Researcher: The target is a predicted URI-domain endonuclease from Bacteroidota, and the site spans strands, nearby helices and its C-terminal tail. The binder is a nanobody, numbered sequentially along its chain.

Target sequence: MCYCYILYSESLDKYYIGHSCESLQERLRKHLSNHKGFTSKAKDWIIIYFENFNSKIEAYKREREIKAWKSKSKIQKLIGEINQIEHPDL

Starting nanobody: QVQLQESGGGLVQPGGSLRLSCAASGFDFEIYFMYWVRQAPEKGLEWVSTILPIPGRTYYKDSVKGRFTVSRDNAKNTLYLQMNSLKPEDAAQYYCAAAQGYYYSGAAYRGQGTQVTVSS

Here is the predicted structure of the unmutated complex.
Amino acid sequence: MCYCYILYSESLDKYYIGHSCESLQERLRKHLSNHKGFTSKAKDWIIIYFENFNSKIEAYKREREIKAWKSKSKIQKLIGEINQIEHPDL
Amino acid sequence: QVQLQESGGGLVQPGGSLRLSCAASGFDFEIYFMYWVRQAPEKGLEWVSTILPIPGRTYYKDSVKGRFTVSRDNAKNTLYLQMNSLKPEDAAQYYCAAAQGYYYSGAAYRGQGTQVTVSS
């Protein structure tokens, strides 16, 4: 089982998109302990969205597709933020 | 096959308490975002509470903060809602929901609901 996932940081108000075939708990732990790269800029990352895939190739393809949007509003629509019932901001 | 089965609803007086349960099967419960939502007669669905799978943070609609507590038991694949100090405005059909994302509108699954009635 592989995943395409989106992290959100409330402190940065930013998204990170990745893929993994390891558990999402372990993947997040590695992001939170990371001293380099984009996710090292905050310690409040949460997994805000994920999709299941049977292969790493398909998960990576989805990651590239979402990154290619280069659009916060399209990510917000994907995860349901724009069209949802009232929900507290993270 | 995915199932979400709510239970624990009933009739209580104002100020009373109820504990709702939602038994889940057919998906990897421990990695799903779990929700309680409710619907009163002739009203739309209203988000009540969310519990994250990782790190397990909880979120509540302002009107229920301090009165309701959401929790989950991953070993039993069960979601709970402890409802204290119930008010007439809390009366509704309560639904358990599971999704791959934080916001309810992305919900993948929803149960059939359990009725909560608050009256004197």

Modeller: Every structure and outcome here comes from computation, with no assay behind it.

Researcher: What does F33V, in the nanobody's CDR1, do?

Modeller: The starting design has no reliable placement on the target, so F33 has no assignable partners. The mutation is a predicted loss. This candidate cannot be placed reliably either, so contacts offer no explanation. The start remains the reference, meaning the best design so far, on which each mutation is made.

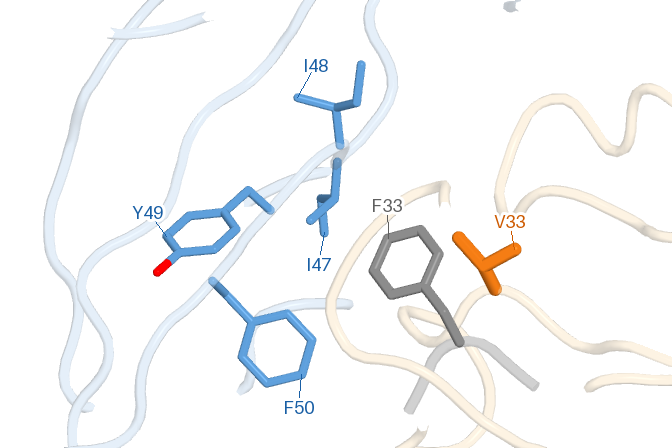
F33V near target I47, I48 and F50, with the old side chain gray, the new one orange and target residues blue. Each close-up shows one of several predicted models, with close polar atoms joined by dashes; a bond that most other predictions lack is treated as absent in the text.

Researcher: And Y103F, in CDR3?

Modeller: The partners of Y103 are also unknown. Removing its hydroxyl leaves the prediction about level and the pose unresolved, so tyrosine stays.

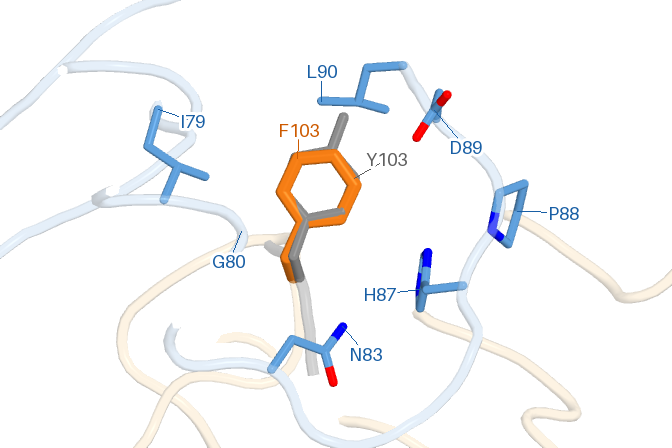
Y103F with target I79, H87, P88 and L90.

Researcher: What about Q100P, in the same loop?

Modeller: Q100 has no dependable contacts to read. By the model, the candidate is less likely to bind, and its placement is still uncertain. Proline restricts the backbone and removes an amide hydrogen, either of which might matter.

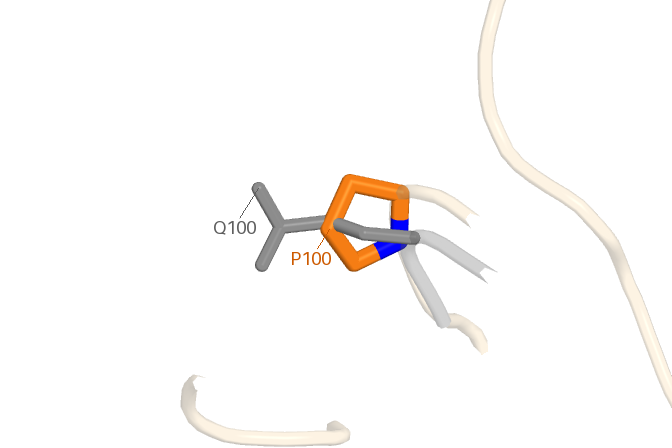
Q100P, with the old binder laid onto the new pose and no target residue close enough to draw.

Researcher: How does Y32D fare in CDR1?

Modeller: What Y32 touches is unclear, and aspartate brings a predicted loss. It trades an aromatic ring for a short, charged group, but without a trustworthy pose the cause stays open.

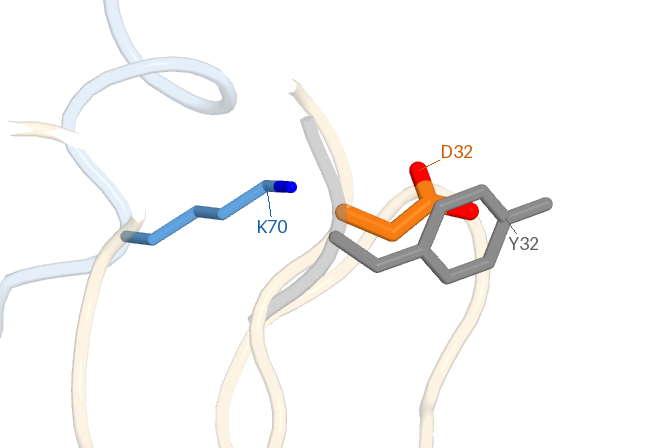
Y32D near target K70, with the old binder laid onto the new pose.

Researcher: What happens with I54F, in CDR2?

Modeller: I54 has no assignable partners. The mutation gives a predicted gain and becomes the reference. The complex now has a credible pose, with F54 against target L24, Q25 and I47. The larger ring probably spans this mostly nonpolar patch between helix and strand better than isoleucine can.

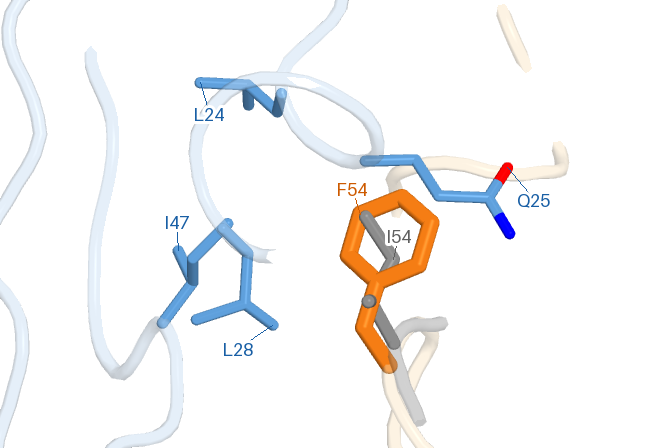
I54F with target L24, Q25, L28 and I47.

Researcher: And I31L, in CDR1?

Modeller: I31 rests against target Y3 and F50. Leucine makes binding less likely, by the model. It touches both rings too, but binder F33 loses its contact with target F50. Moving the side chain's branch point may disturb how neighbouring residues fit around that ring.

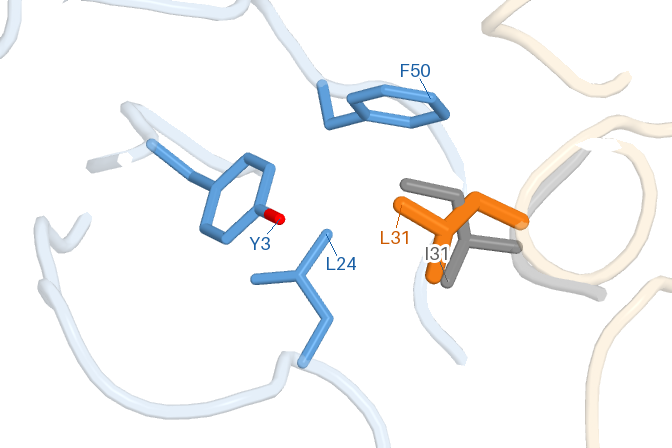
I31L with target Y3, L24 and F50.

Researcher: What does Y102I do in CDR3?

Modeller: Y102 pairs its backbone with that of target I48, lies against I48 and L90, and hydrogen bonds to the backbone of P88. The predicted gain is large, and the mutation joins I54F in the reference. Isoleucine gives up the P88 bond but keeps the rest, while binder Y103 gains contact with target L90. A compact hydrophobic residue seems to fit better and leave room for its neighbour.

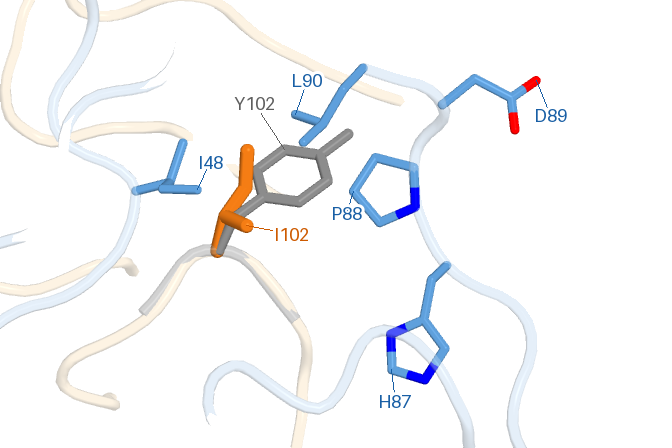
Y102I with target I48, P88 and L90.

Researcher: And I102M at that position?

Modeller: I102 has the backbone bond to target I48 and nestles against I48 and L90. Methionine comes out as a predicted loss. It retains both interactions with I48 but loses L90, suggesting that shape matters as well as hydrophobicity.

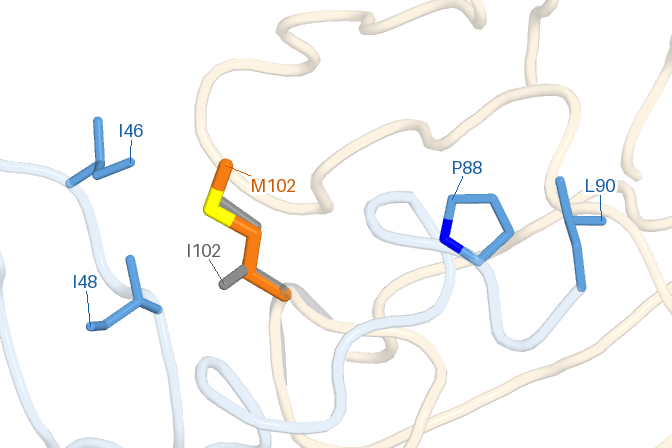
I102M with target I46, I48, P88 and L90.

Researcher: How about F54L?

Modeller: F54 covers target L24, Q25 and I47. The model rates this candidate less likely to bind. Leucine reaches only Q25, so, like isoleucine, it appears too small to cover the hydrophobic part of the patch.

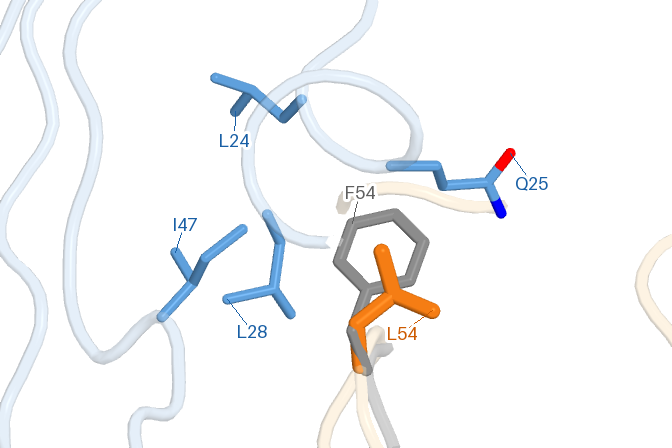
F54L with target L24, Q25, L28 and I47.

Researcher: What about A99G, in CDR3?

Modeller: A99 makes no consistent contact with the target. Glycine yields a predicted gain and is carried into the reference. It makes no lasting contact either, but binder K61 now meets target E86, binder Y103 hydrogen bonds to target E81, and the backbone of binder Y104 bonds to target Q84. Binder W47 and Y104 both let go of target I85. The effect looks indirect, with glycine perhaps letting the loop settle differently.

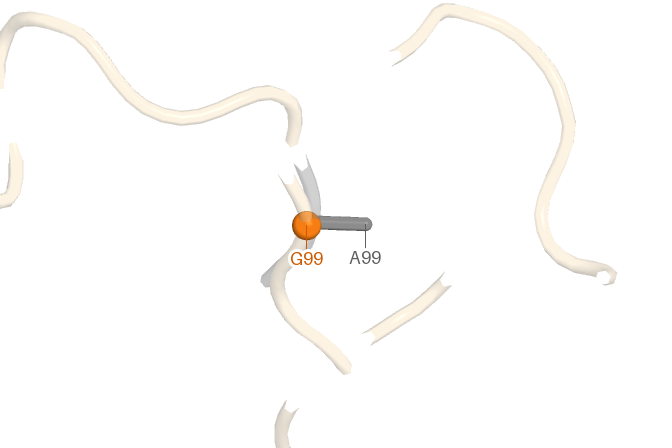
A99G, with no target residue close enough to draw.

Researcher: What does I31F do?

Modeller: I31 still sits against target Y3 and F50. A large predicted loss follows. Phenylalanine only grazes F50, and binder Y32 loses that residue, although binder Y59 picks up target L90. The ring is probably too bulky to sit where isoleucine does.

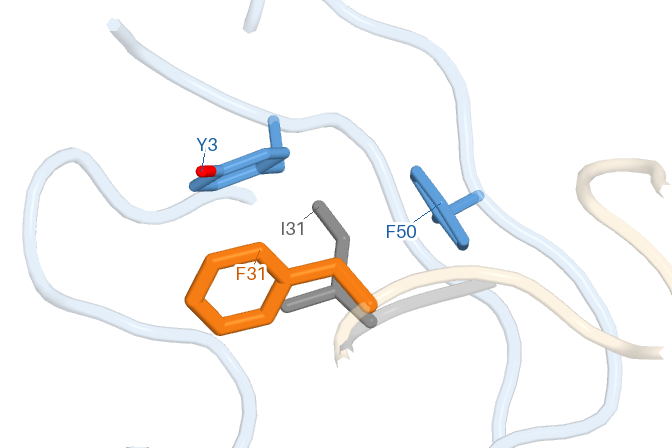
I31F with target Y3 and F50.

Researcher: And Y104N, in CDR3?

Modeller: Y104 bonds to target Q84 through its backbone. The prediction hardly moves, so the reference keeps tyrosine. Asparagine preserves that bond and adds another to Q84, which suggests that neither the ring nor the extra bond counts for much.

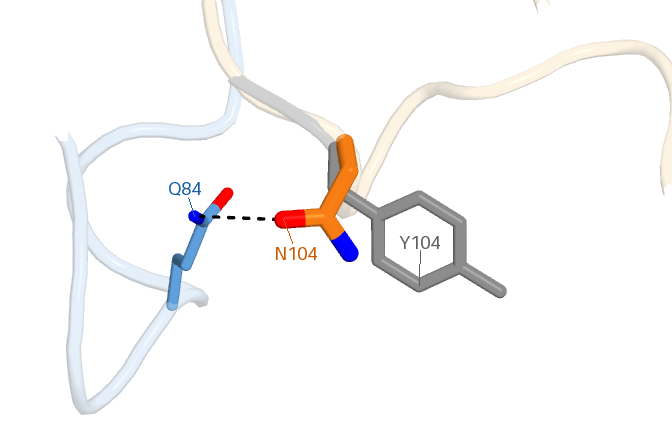
Y104N with target Q84.

Researcher: How does I102T fare?

Modeller: I102 contacts target I48 and L90, alongside its backbone pairing. By the model, the candidate is far less likely to bind. Threonine keeps the pairing and adds a hydrogen bond to the I48 backbone, but both nonpolar contacts vanish. It branches like isoleucine, so the missing ingredient is probably hydrophobic surface.

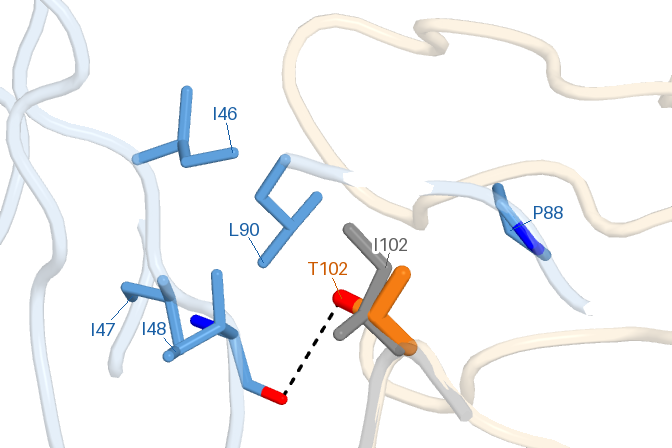
I102T with target I47, I48 and L90.

Researcher: What about Y32V?

Modeller: In the reference, Y32 leans on target F50. Valine produces a predicted loss. It has no stable contact, and two hydrogen bonds disappear, from binder Q100 to target N52 and from binder Y103 to target E81. The ring may provide reach that valine, like aspartate earlier, lacks.

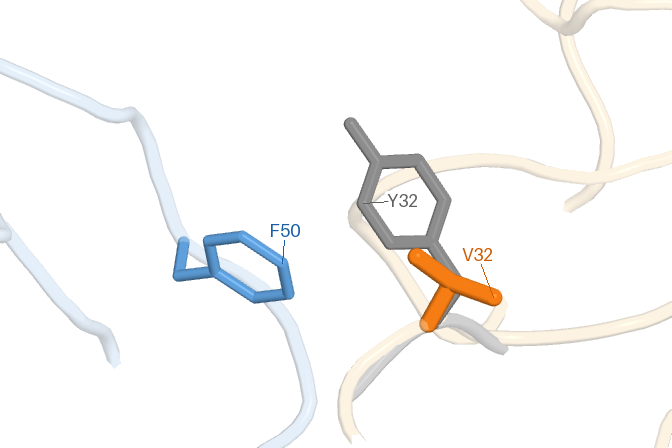
Y32V with target F50.

Researcher: And Y59R, in CDR2?

Modeller: Y59 lies against target P88. Binding becomes less likely in the model. Arginine finds no regular partner, binder W47 and K61 stop packing against target E86, and binder Y104 loses its bond to target Q84. Aromatic rings sit well on proline, and this one may help position the target's tail.

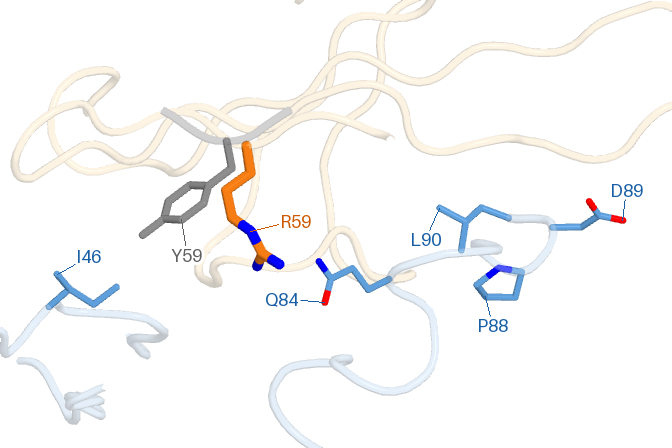
Y59R with target Q84, P88, D89 and L90.

Researcher: What does Y59W do there?

Modeller: Starting again from tyrosine on target P88, the predicted result is about even, and Y59 stays. Tryptophan touches target I46, P88 and L90 and bonds to the D89 backbone. Binder F54 also reaches target L28, and binder R57 forms a salt bridge with target E10. Either ring seems sufficient, though the contacts do not explain why these additions bring no gain.

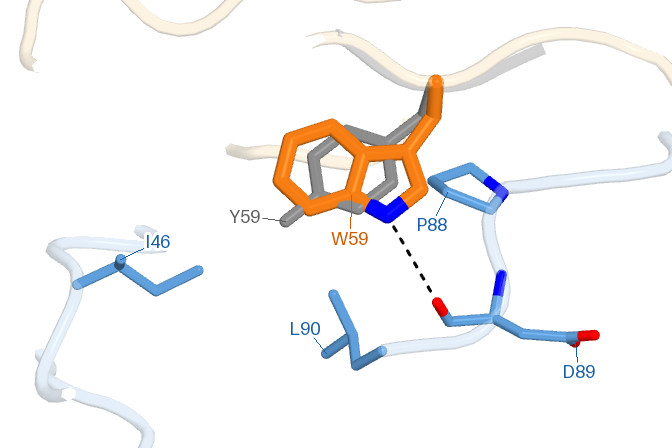
Y59W with target I46, P88, D89 and L90.

Researcher: How about F33G?

Modeller: F33 now lies across target I47, I48 and F50. The predicted loss is large, and the nanobody can no longer be placed with confidence. Together with the valine result, this suggests that the ring anchors the binder on the hydrophobic strand.

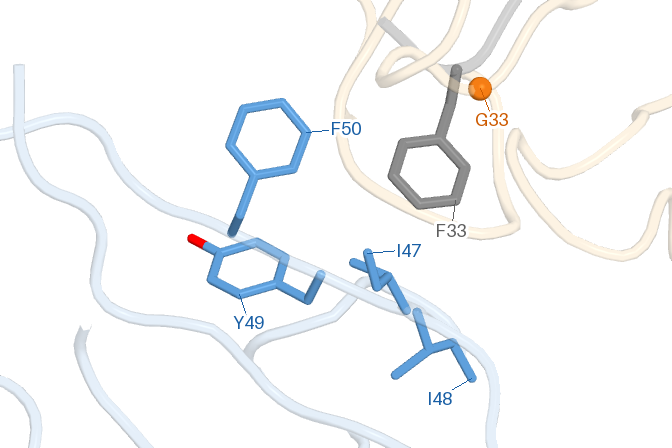
F33G with target I47, I48, Y49 and F50.

Researcher: And S105F, in CDR3?

Modeller: S105 hydrogen bonds to the backbone of target G80, touches N83, and uses its own backbone to bond to Q84. The model sees little difference, so serine stays. Phenylalanine drops both bonds and rests against G80 and N83, possibly making up in packing what it loses in polar contacts.

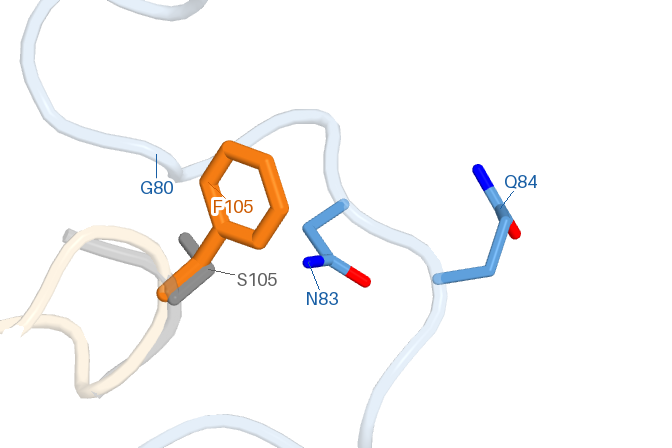
S105F with target G80, N83 and Q84.

Researcher: What happens with I31K?

Modeller: I31 is tucked against target Y3 and F50. Lysine gives a predicted loss. It merely brushes those rings, and binder Y32, Q100 and Y104 lose their respective interactions with target F50, N52 and Q84, while binder Y59 gains target L90. A flexible, charged chain probably suits this aromatic patch poorly, and the leucine and phenylalanine results suggest the patch is selective about shape too.

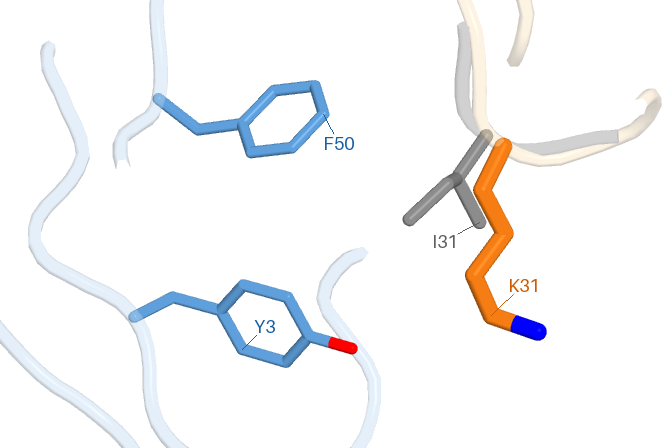
I31K with target Y3 and F50.

Researcher: Which candidate is best overall?

Modeller: The one carrying I54F, A99G and Y102I. By the model it is far more likely to bind than the start, and its interface is predicted with confidence.

Final sequence: QVQLQESGGGLVQPGGSLRLSCAASGFDFEIYFMYWVRQAPEKGLEWVSTILPFPGRTYYKDSVKGRFTVSRDNAKNTLYLQMNSLKPEDAAQYYCAAGQGIYYSGAAYRGQGTQVTVSS

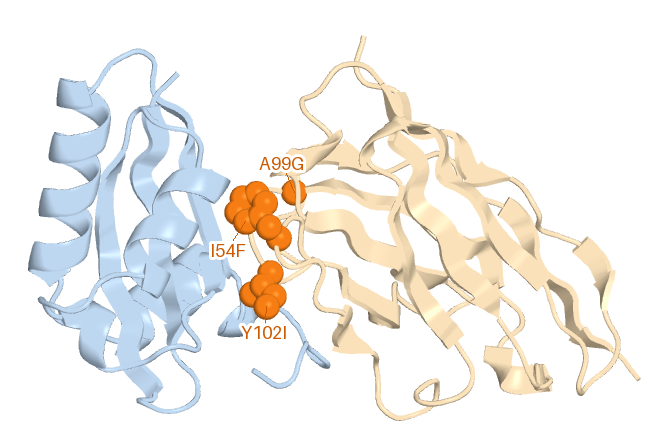
The final complex, with the target pale blue, the binder pale orange and side chains that differ from the start as orange spheres.

Researcher: What does this target want from a binder?

Modeller: The predictions favor well-fitted hydrophobic side chains around the target strand bearing I47, I48 and F50. On the binder, that means phenylalanine at 33 and 54, tyrosine at 32, and isoleucine at 31 and 102. Binder Q100 and I102 also pair their backbones with that strand, and glycine is preferred at 99, probably for its flexibility.

Along the target's tail, the modelled interface uses the binder's aromatic W47 and Y103, either tyrosine or tryptophan at 59, and a salt bridge from binder K61 to target E86. Binder positions 104 and 105 tolerate the mutations tried.

The predictions argue against shrinking the binder's rings at 32, 33 or 54, and against proline at 100 or arginine at 59. They also disfavor bulkier, differently shaped or polar replacements for isoleucine at 31 and 102, even when a replacement adds a hydrogen bond.